# Substitutions in a minibinder against NapD

The target is the chaperone NapD from Hyphomicrobiales.

Target sequence: MHEAVVISSLIVHARPAEMAVVRAAIAAMPGAEIHADDAAGRLIVVLETVSDRELTEMTTAIGAIGGVVGVNLVYHHTEGSAAKPAQPIRE

Starting binder sequence: SEFEKIIEEIEEEVDELLKKLVKKGIITSEQAEKIRKHVKAFLEMFEELDEDGDFSVTKEELRKFAQELIGKLIGMYKQRSKEFKNQ

Predicted structure:
Amino acid sequence: MHEAVVISSLIVHARPAEMAVVRAAIAAMPGAEIHADDAAGRLIVVLETVSDRELTEMTTAIGAIGGVVGVNLVYHHTEGSAAKPAQPIRE
Amino acid sequence: SEFEKIIEEIEEEVDELLKKLVKKGIITSEQAEKIRKHVKAFLEMFEELDEDGDFSVTKEELRKFAQELIGKLIGMYKQRSKEFKNQ
């Protein structure tokens, strides 16, 4: 059972030639949903995670997908606290 | 651009929806403001993709995506409350 505590919106940058592989990999991740993508290799993704640790793990996993060249966290929304504009993710 | 005007229209629809949800007691005013800010940032991501001129998201699709995000955020708040009451 997946209970989201953190909901985040991000832009994933991928090489255009590898978009099909990248889309499939992200779509297979529990808690990830792709809302849009374009020919330039950008994807708008929403992540539902149970913790900030899981968010970090998922963004790292997305960044490791062959063809992904960047993951930009745009917005980070957590239960019980004020929503804030995203900050750079540090490992 | 026309896409920017579409986003502004959807933002107004979101604001009206959130006001209704607060009036019904489904979410607090504080939660509504957090949701509004996230949805606004989310919609602006689509505006950035439109600047390259190869983006084909319709107004109806964009509205659906915004409503889905709102639903996820409401569910996050309500799941915690419902968890205690239903246990």

All structures and binding effects described here are inferred by computation, not observed in experiments.

## Glutamate in place of Lys34, glutamine in place of Phe46

What happens when the binder's second helix takes glutamate in place of Lys34 and glutamine in place of Phe46?

Prediction: The mutant ranks lower than the starting design, which remains the current lead. Lys34 hydrogen-bonds to the backbone of target Ser81 and lies against Ala82, whereas glutamate meets only target Ala83. Phe46 covers target Ala36 and Ile44, but the polar glutamine keeps just Ile44. Either loss could be responsible.

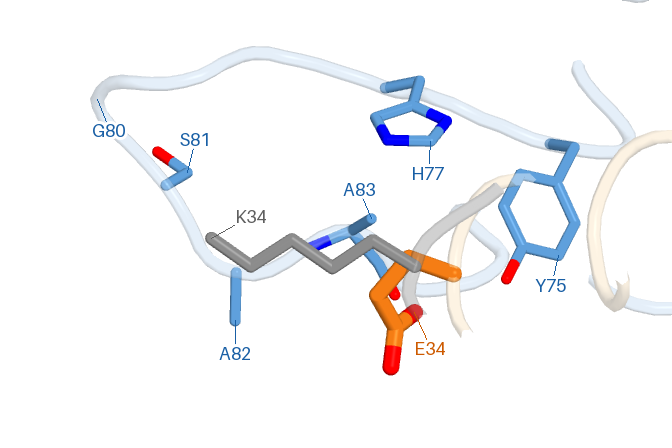
Glutamate (orange) in place of binder Lys34 (gray), with target residues including Ser81, Ala82 and Ala83 in blue. Dashes in these pictures mark polar contacts in a single prediction; a bond that most other predictions lack is treated as absent in the text.

## Valine in place of Lys34, tyrosine in place of Lys72

How does the binder fare with valine in place of Lys34 and, on the third helix, tyrosine in place of Lys72?

Prediction: The pair is predicted to destabilize the complex greatly and is dropped. The mutant cannot be placed reliably on the target, so its contacts are unknown. Lys72 forms salt bridges with target Glu33 and Glu48, which neutral tyrosine cannot reproduce. That is a plausible cost, although valine also lacks the group that bonds to target Ser81.

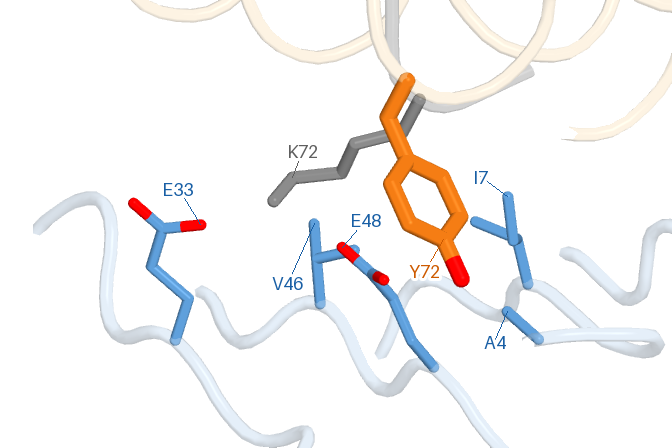
Tyrosine in place of binder Lys72, superimposed on the earlier design's pose, with target Glu33, Val46 and Glu48.

## Threonine in place of Phe46, methionine in place of Leu73

What follows from threonine in place of Phe46 and methionine in place of Leu73?

Prediction: This mutant is predicted to bind more weakly, and the current lead stands. The short threonine loses target Ala36 and Ile44, while methionine, on the third helix, keeps target Ile7 but not His77. The binder shifts, and its His38 also parts from target His77. New contacts from binder Leu49 and Phe65 apparently do not compensate.

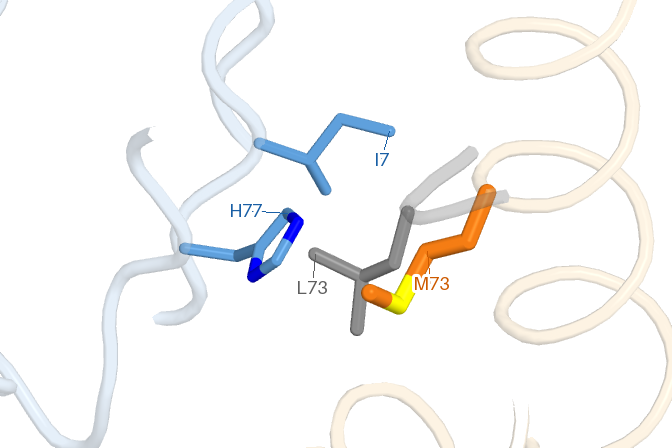
Methionine in place of binder Leu73, with target Ile7 and His77.

## Phenylalanine in place of Tyr77

What does removing a hydroxyl from the third helix do, with phenylalanine in place of Tyr77?

Prediction: The substitution is predicted to be tolerated, ranking about level, and is not adopted. The hydrogen bond to target His77 disappears, as does the salt bridge from binder Arg80 to target Glu79. Meanwhile, binder Met76 gains target Val6 and His77, and Arg80 bonds to the backbone of target Val5. Gains and losses may roughly cancel.

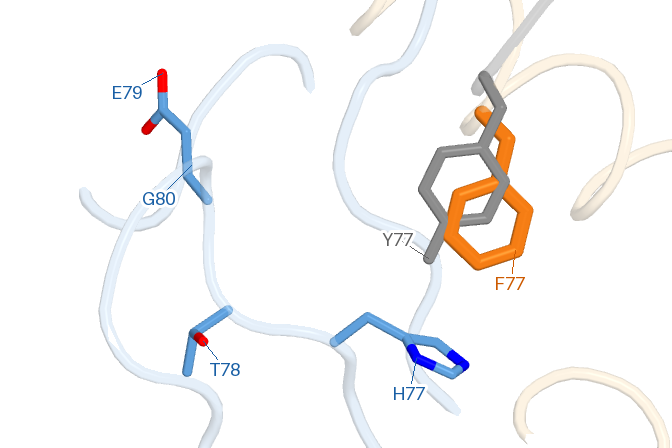
Phenylalanine in place of binder Tyr77, with target His77 and Glu79.

## Phenylalanine in place of Met76

And one position earlier, what about phenylalanine in place of Met76?

Prediction: It is expected to reduce affinity, so methionine stays. Methionine lies across target Val5, Ile7 and Glu79. The ring exchanges Ile7 for target Ala4, and binder His38 loses its hydrogen bond to target His77. A flexible chain may fit this hydrophobic strand better than a rigid ring.

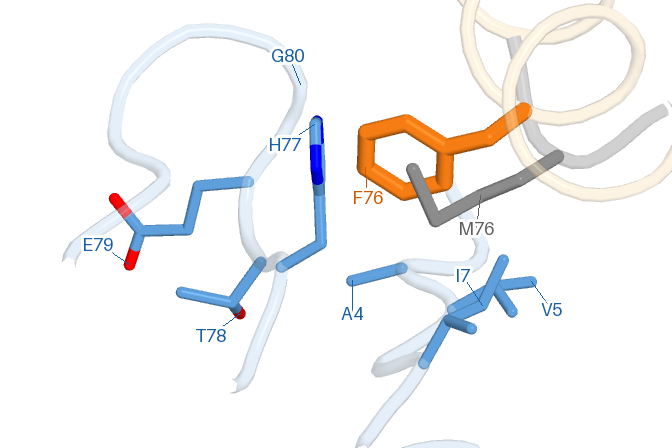
Phenylalanine in place of binder Met76, with target Ala4, Val5, Ile7 and Glu79.

## Methionine in place of Asp52, asparagine in place of Gln79

Where does a mutant rank with methionine in place of Asp52 and asparagine in place of Gln79?

Prediction: It ranks about the same, and neither substitution is kept. Asp52, on the second helix, has no lasting partner, and methionine only grazes target Arg42. On the third helix, asparagine rests more fully against target Glu3 than glutamine does. These peripheral adjustments seem to matter little.

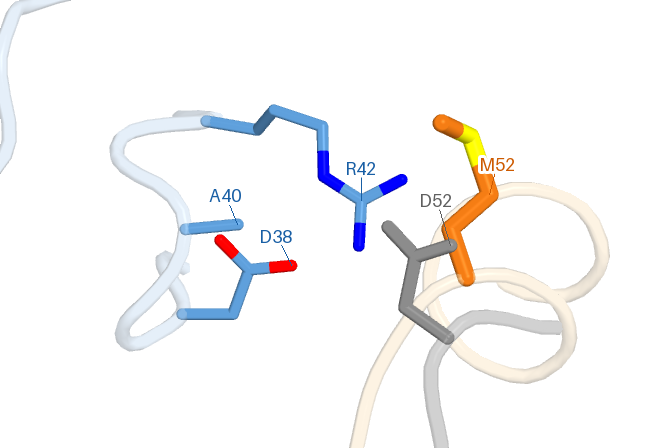
Methionine in place of binder Asp52, with target Asp38, Ala40 and Arg42.

## Serine in place of Asp52

What would you expect from serine in place of Asp52?

Prediction: Serine is predicted to stabilize the complex, and this mutant becomes the current lead. It brushes target Asp38 and Arg42. Binder Phe46 gains target His35 and binder Asp54 gains target Ala39, although binder Leu49 loses its backbone hydrogen bond to Arg42. Removing an acid near Asp38 may help, but the methionine mutant does that too, so serine's small size or polarity may also count.

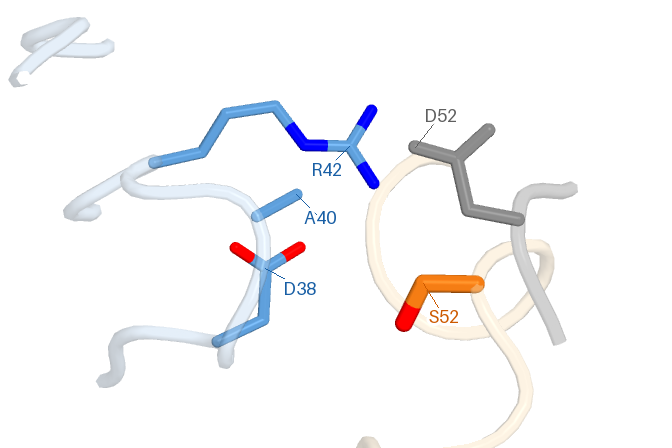
Serine in place of binder Asp52, with target Asp38, Ala40 and Arg42.

## Serine in place of Phe65, asparagine in place of Arg80

With Ser52 carried forward, what comes of serine in place of Phe65 and asparagine in place of Arg80, both on the third helix?

Prediction: The pair is expected to enhance affinity and joins the current lead. Phe65 merely rests against target His35, whereas serine also hydrogen-bonds to it. Asparagine gives up arginine's contacts with target Val5 and Glu79, and the newly gained contacts of binder Phe46 and Asp54 vanish. A polar partner may suit His35, but neither substitution can be credited alone.

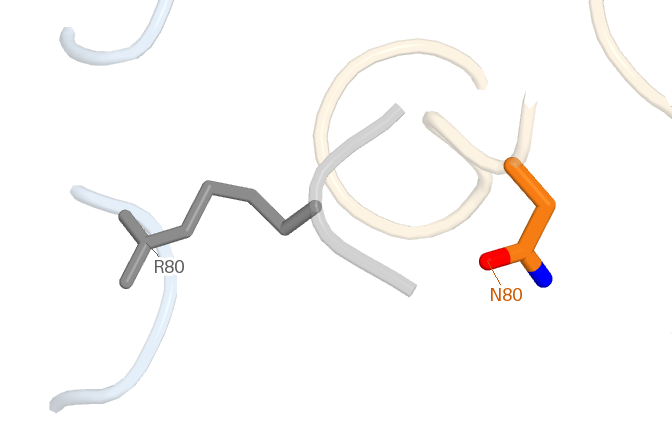
Asparagine in place of binder Arg80, with the old binder superimposed on the new pose and no target residue near enough to draw.

## Alanine in place of Lys34, lysine in place of Glu68

How does the complex respond to alanine in place of Lys34 and lysine in place of Glu68?

Prediction: The mutant is predicted to bind more tightly and takes over as the current lead. Glu68, on the third helix, holds a negative charge close to target Glu33. Lysine turns that likely repulsion into a salt bridge while staying against target His35. Lys34 by now only skims the target, and alanine settles against target Ser81. The charge reversal is an appealing explanation, though both may contribute.

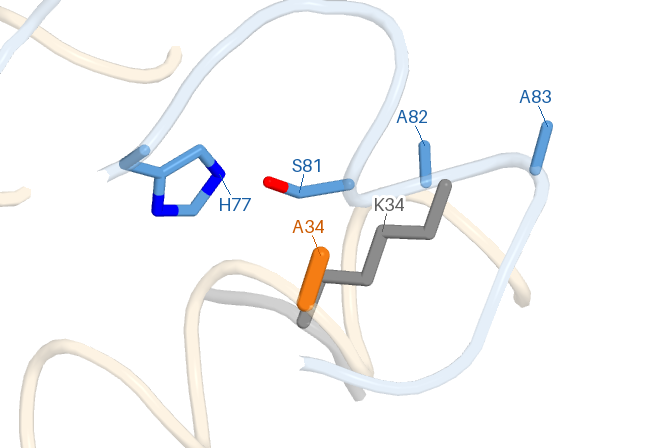
Alanine in place of binder Lys34, with target His77, Ser81, Ala82 and Ala83.

## Histidine in place of Tyr77

What is the effect of a different polar ring, histidine in place of Tyr77?

Prediction: It is predicted to be damaging, and tyrosine is retained. In the current lead, tyrosine hydrogen-bonds to target His77 and leans on target Glu79 and Ala82. The smaller histidine keeps only Glu79. Since phenylalanine is tolerated in the starting design without that bond, ring size or hydrophobicity may matter more than the bond itself.

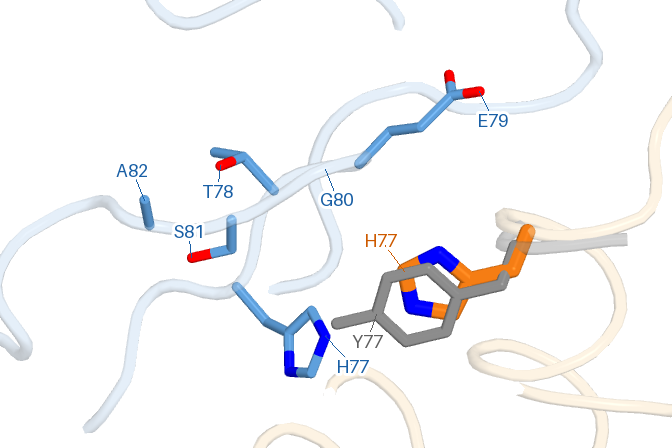
Histidine in place of binder Tyr77, with target His77, Glu79 and Ala82.

## Glycine in place of His38, aspartate in place of Ser65

What if the binder has glycine in place of His38 and aspartate in place of Ser65?

Prediction: The mutant ranks far lower and is set aside. From the second helix, His38 hydrogen-bonds to target Ser9 and His77 and nestles against Ile7 and Tyr75. Glycine leaves only faint contact and tends to loosen helices. Aspartate preserves the bond to target His35, which points toward glycine as the larger cost, though the added charge could also hurt.

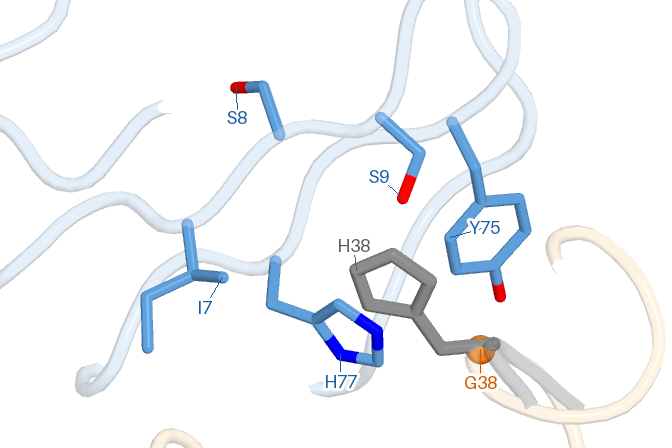
Glycine in place of binder His38, with target Ile7, Ser9, Tyr75 and His77.

## Leucine in place of Lys68

How does leucine in place of Lys68 compare?

Prediction: Leucine is expected to reduce affinity, so lysine stays. It still meets target His35 but cannot form the salt bridge with target Glu33, and binder Met76 slips off target Ile7. With glutamate, lysine and leucine all seen here, the pattern suggests that a positive charge contributes more than simple relief from repulsion.

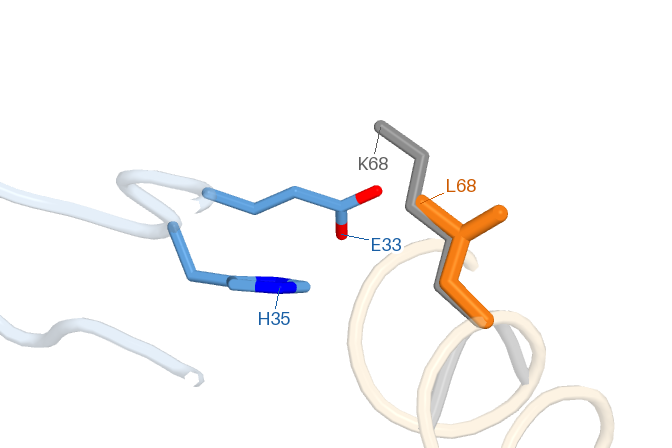
Leucine in place of binder Lys68, with target Glu33 and His35.

## Leucine in place of Phe55, histidine in place of Tyr77

What results when leucine in place of Phe55 accompanies histidine in place of Tyr77?

Prediction: Weaker binding is predicted, and the current lead is unchanged. Phe55, in a binder loop, covers target Ala36 and Asp38, while leucine only skims Ala36 and Asp37. This time the new histidine does bond to target His77, but it loses target Glu79 and Ala82. Reduced packing at either site could explain the result.

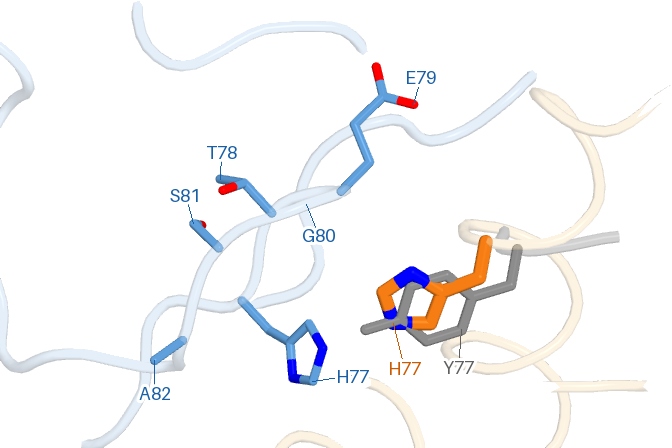
Histidine in place of binder Tyr77 in this double mutant, with target His77, Glu79 and Ala82.

## Lysine in place of Glu30, arginine in place of Gln79

What does added positive charge do, with lysine in place of Glu30 and arginine in place of Gln79?

Prediction: The pair is predicted to destabilize the complex and is not kept. Glu30, on the second helix, sits against target Ala82, while lysine finds no stable partner. Gln79 now lies against target Glu3, yet arginine forms no salt bridge there and just brushes target Val5. An opposite charge nearby evidently does not guarantee pairing.

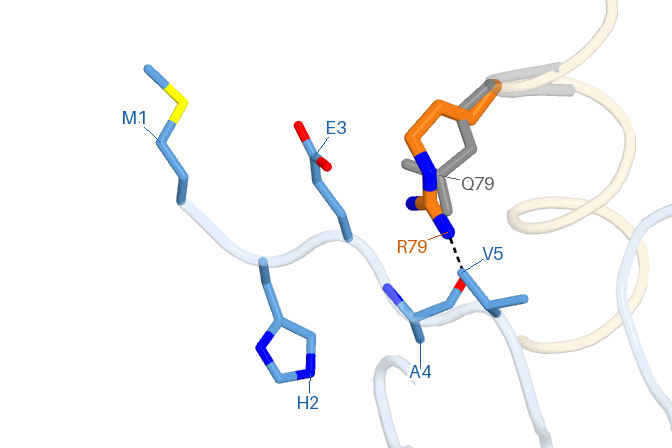
Arginine in place of binder Gln79, with target Glu3 and Val5.

## Arginine in place of Glu48, glutamate in place of Gln79

What about arginine in place of the binder's Glu48, with glutamate in place of Gln79?

Prediction: This mutant ranks lower, leaving the current lead intact. On the second helix, arginine extends glutamate's glancing contacts with target Ile11 and Arg42 to Asn72 and Val74, without gripping any. The new glutamate at 79 loses target Glu3, perhaps through repulsion, and binder Leu49 loses target Asp38. The effects cannot be separated.

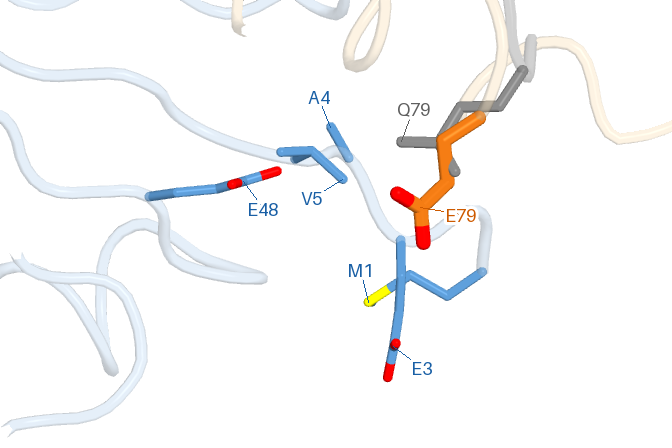
Glutamate in place of binder Gln79, with target Glu3, Val5 and Glu48.

## Threonine in place of Ile35, alanine in place of Met45

How do threonine in place of Ile35 and alanine in place of Met45, both on the second helix, affect binding?

Prediction: They are expected to reduce affinity sharply and are discarded. Met45 spreads over target Ser9, Leu10, Ile11, Ile44 and Val74, whereas alanine reaches only the isoleucines. Binder position 35 hardly meets target His77 either way. An underfilled hydrophobic patch is the likelier cause, although threonine could also disturb the binder's fold.

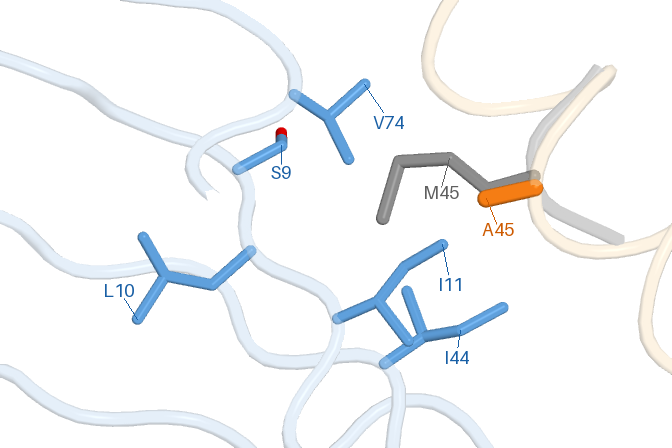
Alanine in place of binder Met45, with target Ser9, Leu10, Ile11, Ile44 and Val74.

## The resulting design

The best design overall carries alanine in place of Lys34, serine in place of Asp52, serine in place of Phe65, lysine in place of Glu68 and asparagine in place of Arg80. It ranks far higher than the start, with a confidently predicted interface in which binder Asn80 now hydrogen-bonds to target Glu79.

Final binder sequence: SEFEKIIEEIEEEVDELLKKLVKKGIITSEQAEAIRKHVKAFLEMFEELDESGDFSVTKEELRKSAQKLIGKLIGMYKQNSKEFKNQ

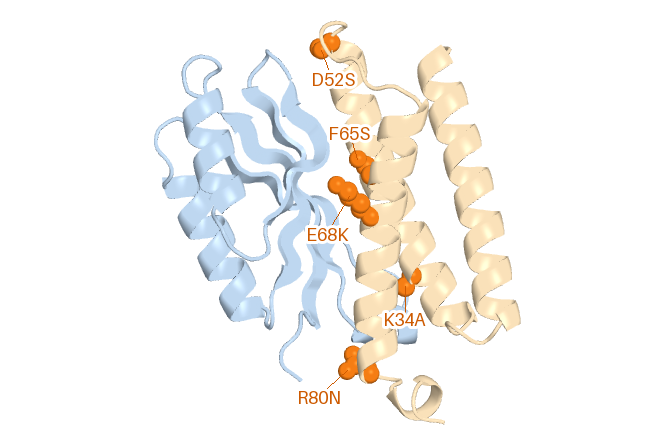
The whole final complex, with the target pale blue, the binder pale orange and side chains that differ from the start as orange spheres.

## What does NapD want from a binder?

The predictions favor hydrophobic side chains over the target's strands: binder Met45 across target Ile11, Ile44 and Val74, binder Phe42 and Phe46 around target Ile44, and binder Leu73 and a flexible Met76 at target Ile7. Binder His38 combines packing with hydrogen bonds to target Ser9 and His77.

Around this core, they favor lysines at binder positions 68 and 72 facing the target's Glu33 and Glu48 patch, serine at 52 and a large aromatic ring at 77. Support for binder Ala34, Phe55, Ser65, Asn80 and a neutral amide at 79 comes only from paired substitutions.

They disfavor phenylalanine at binder position 76, histidine at 77 and leucine at 68. Above all, they caution against shrinking His38 or Met45 or replacing Lys72 with tyrosine, since each of these changes, made alongside another, comes with a large predicted loss of affinity.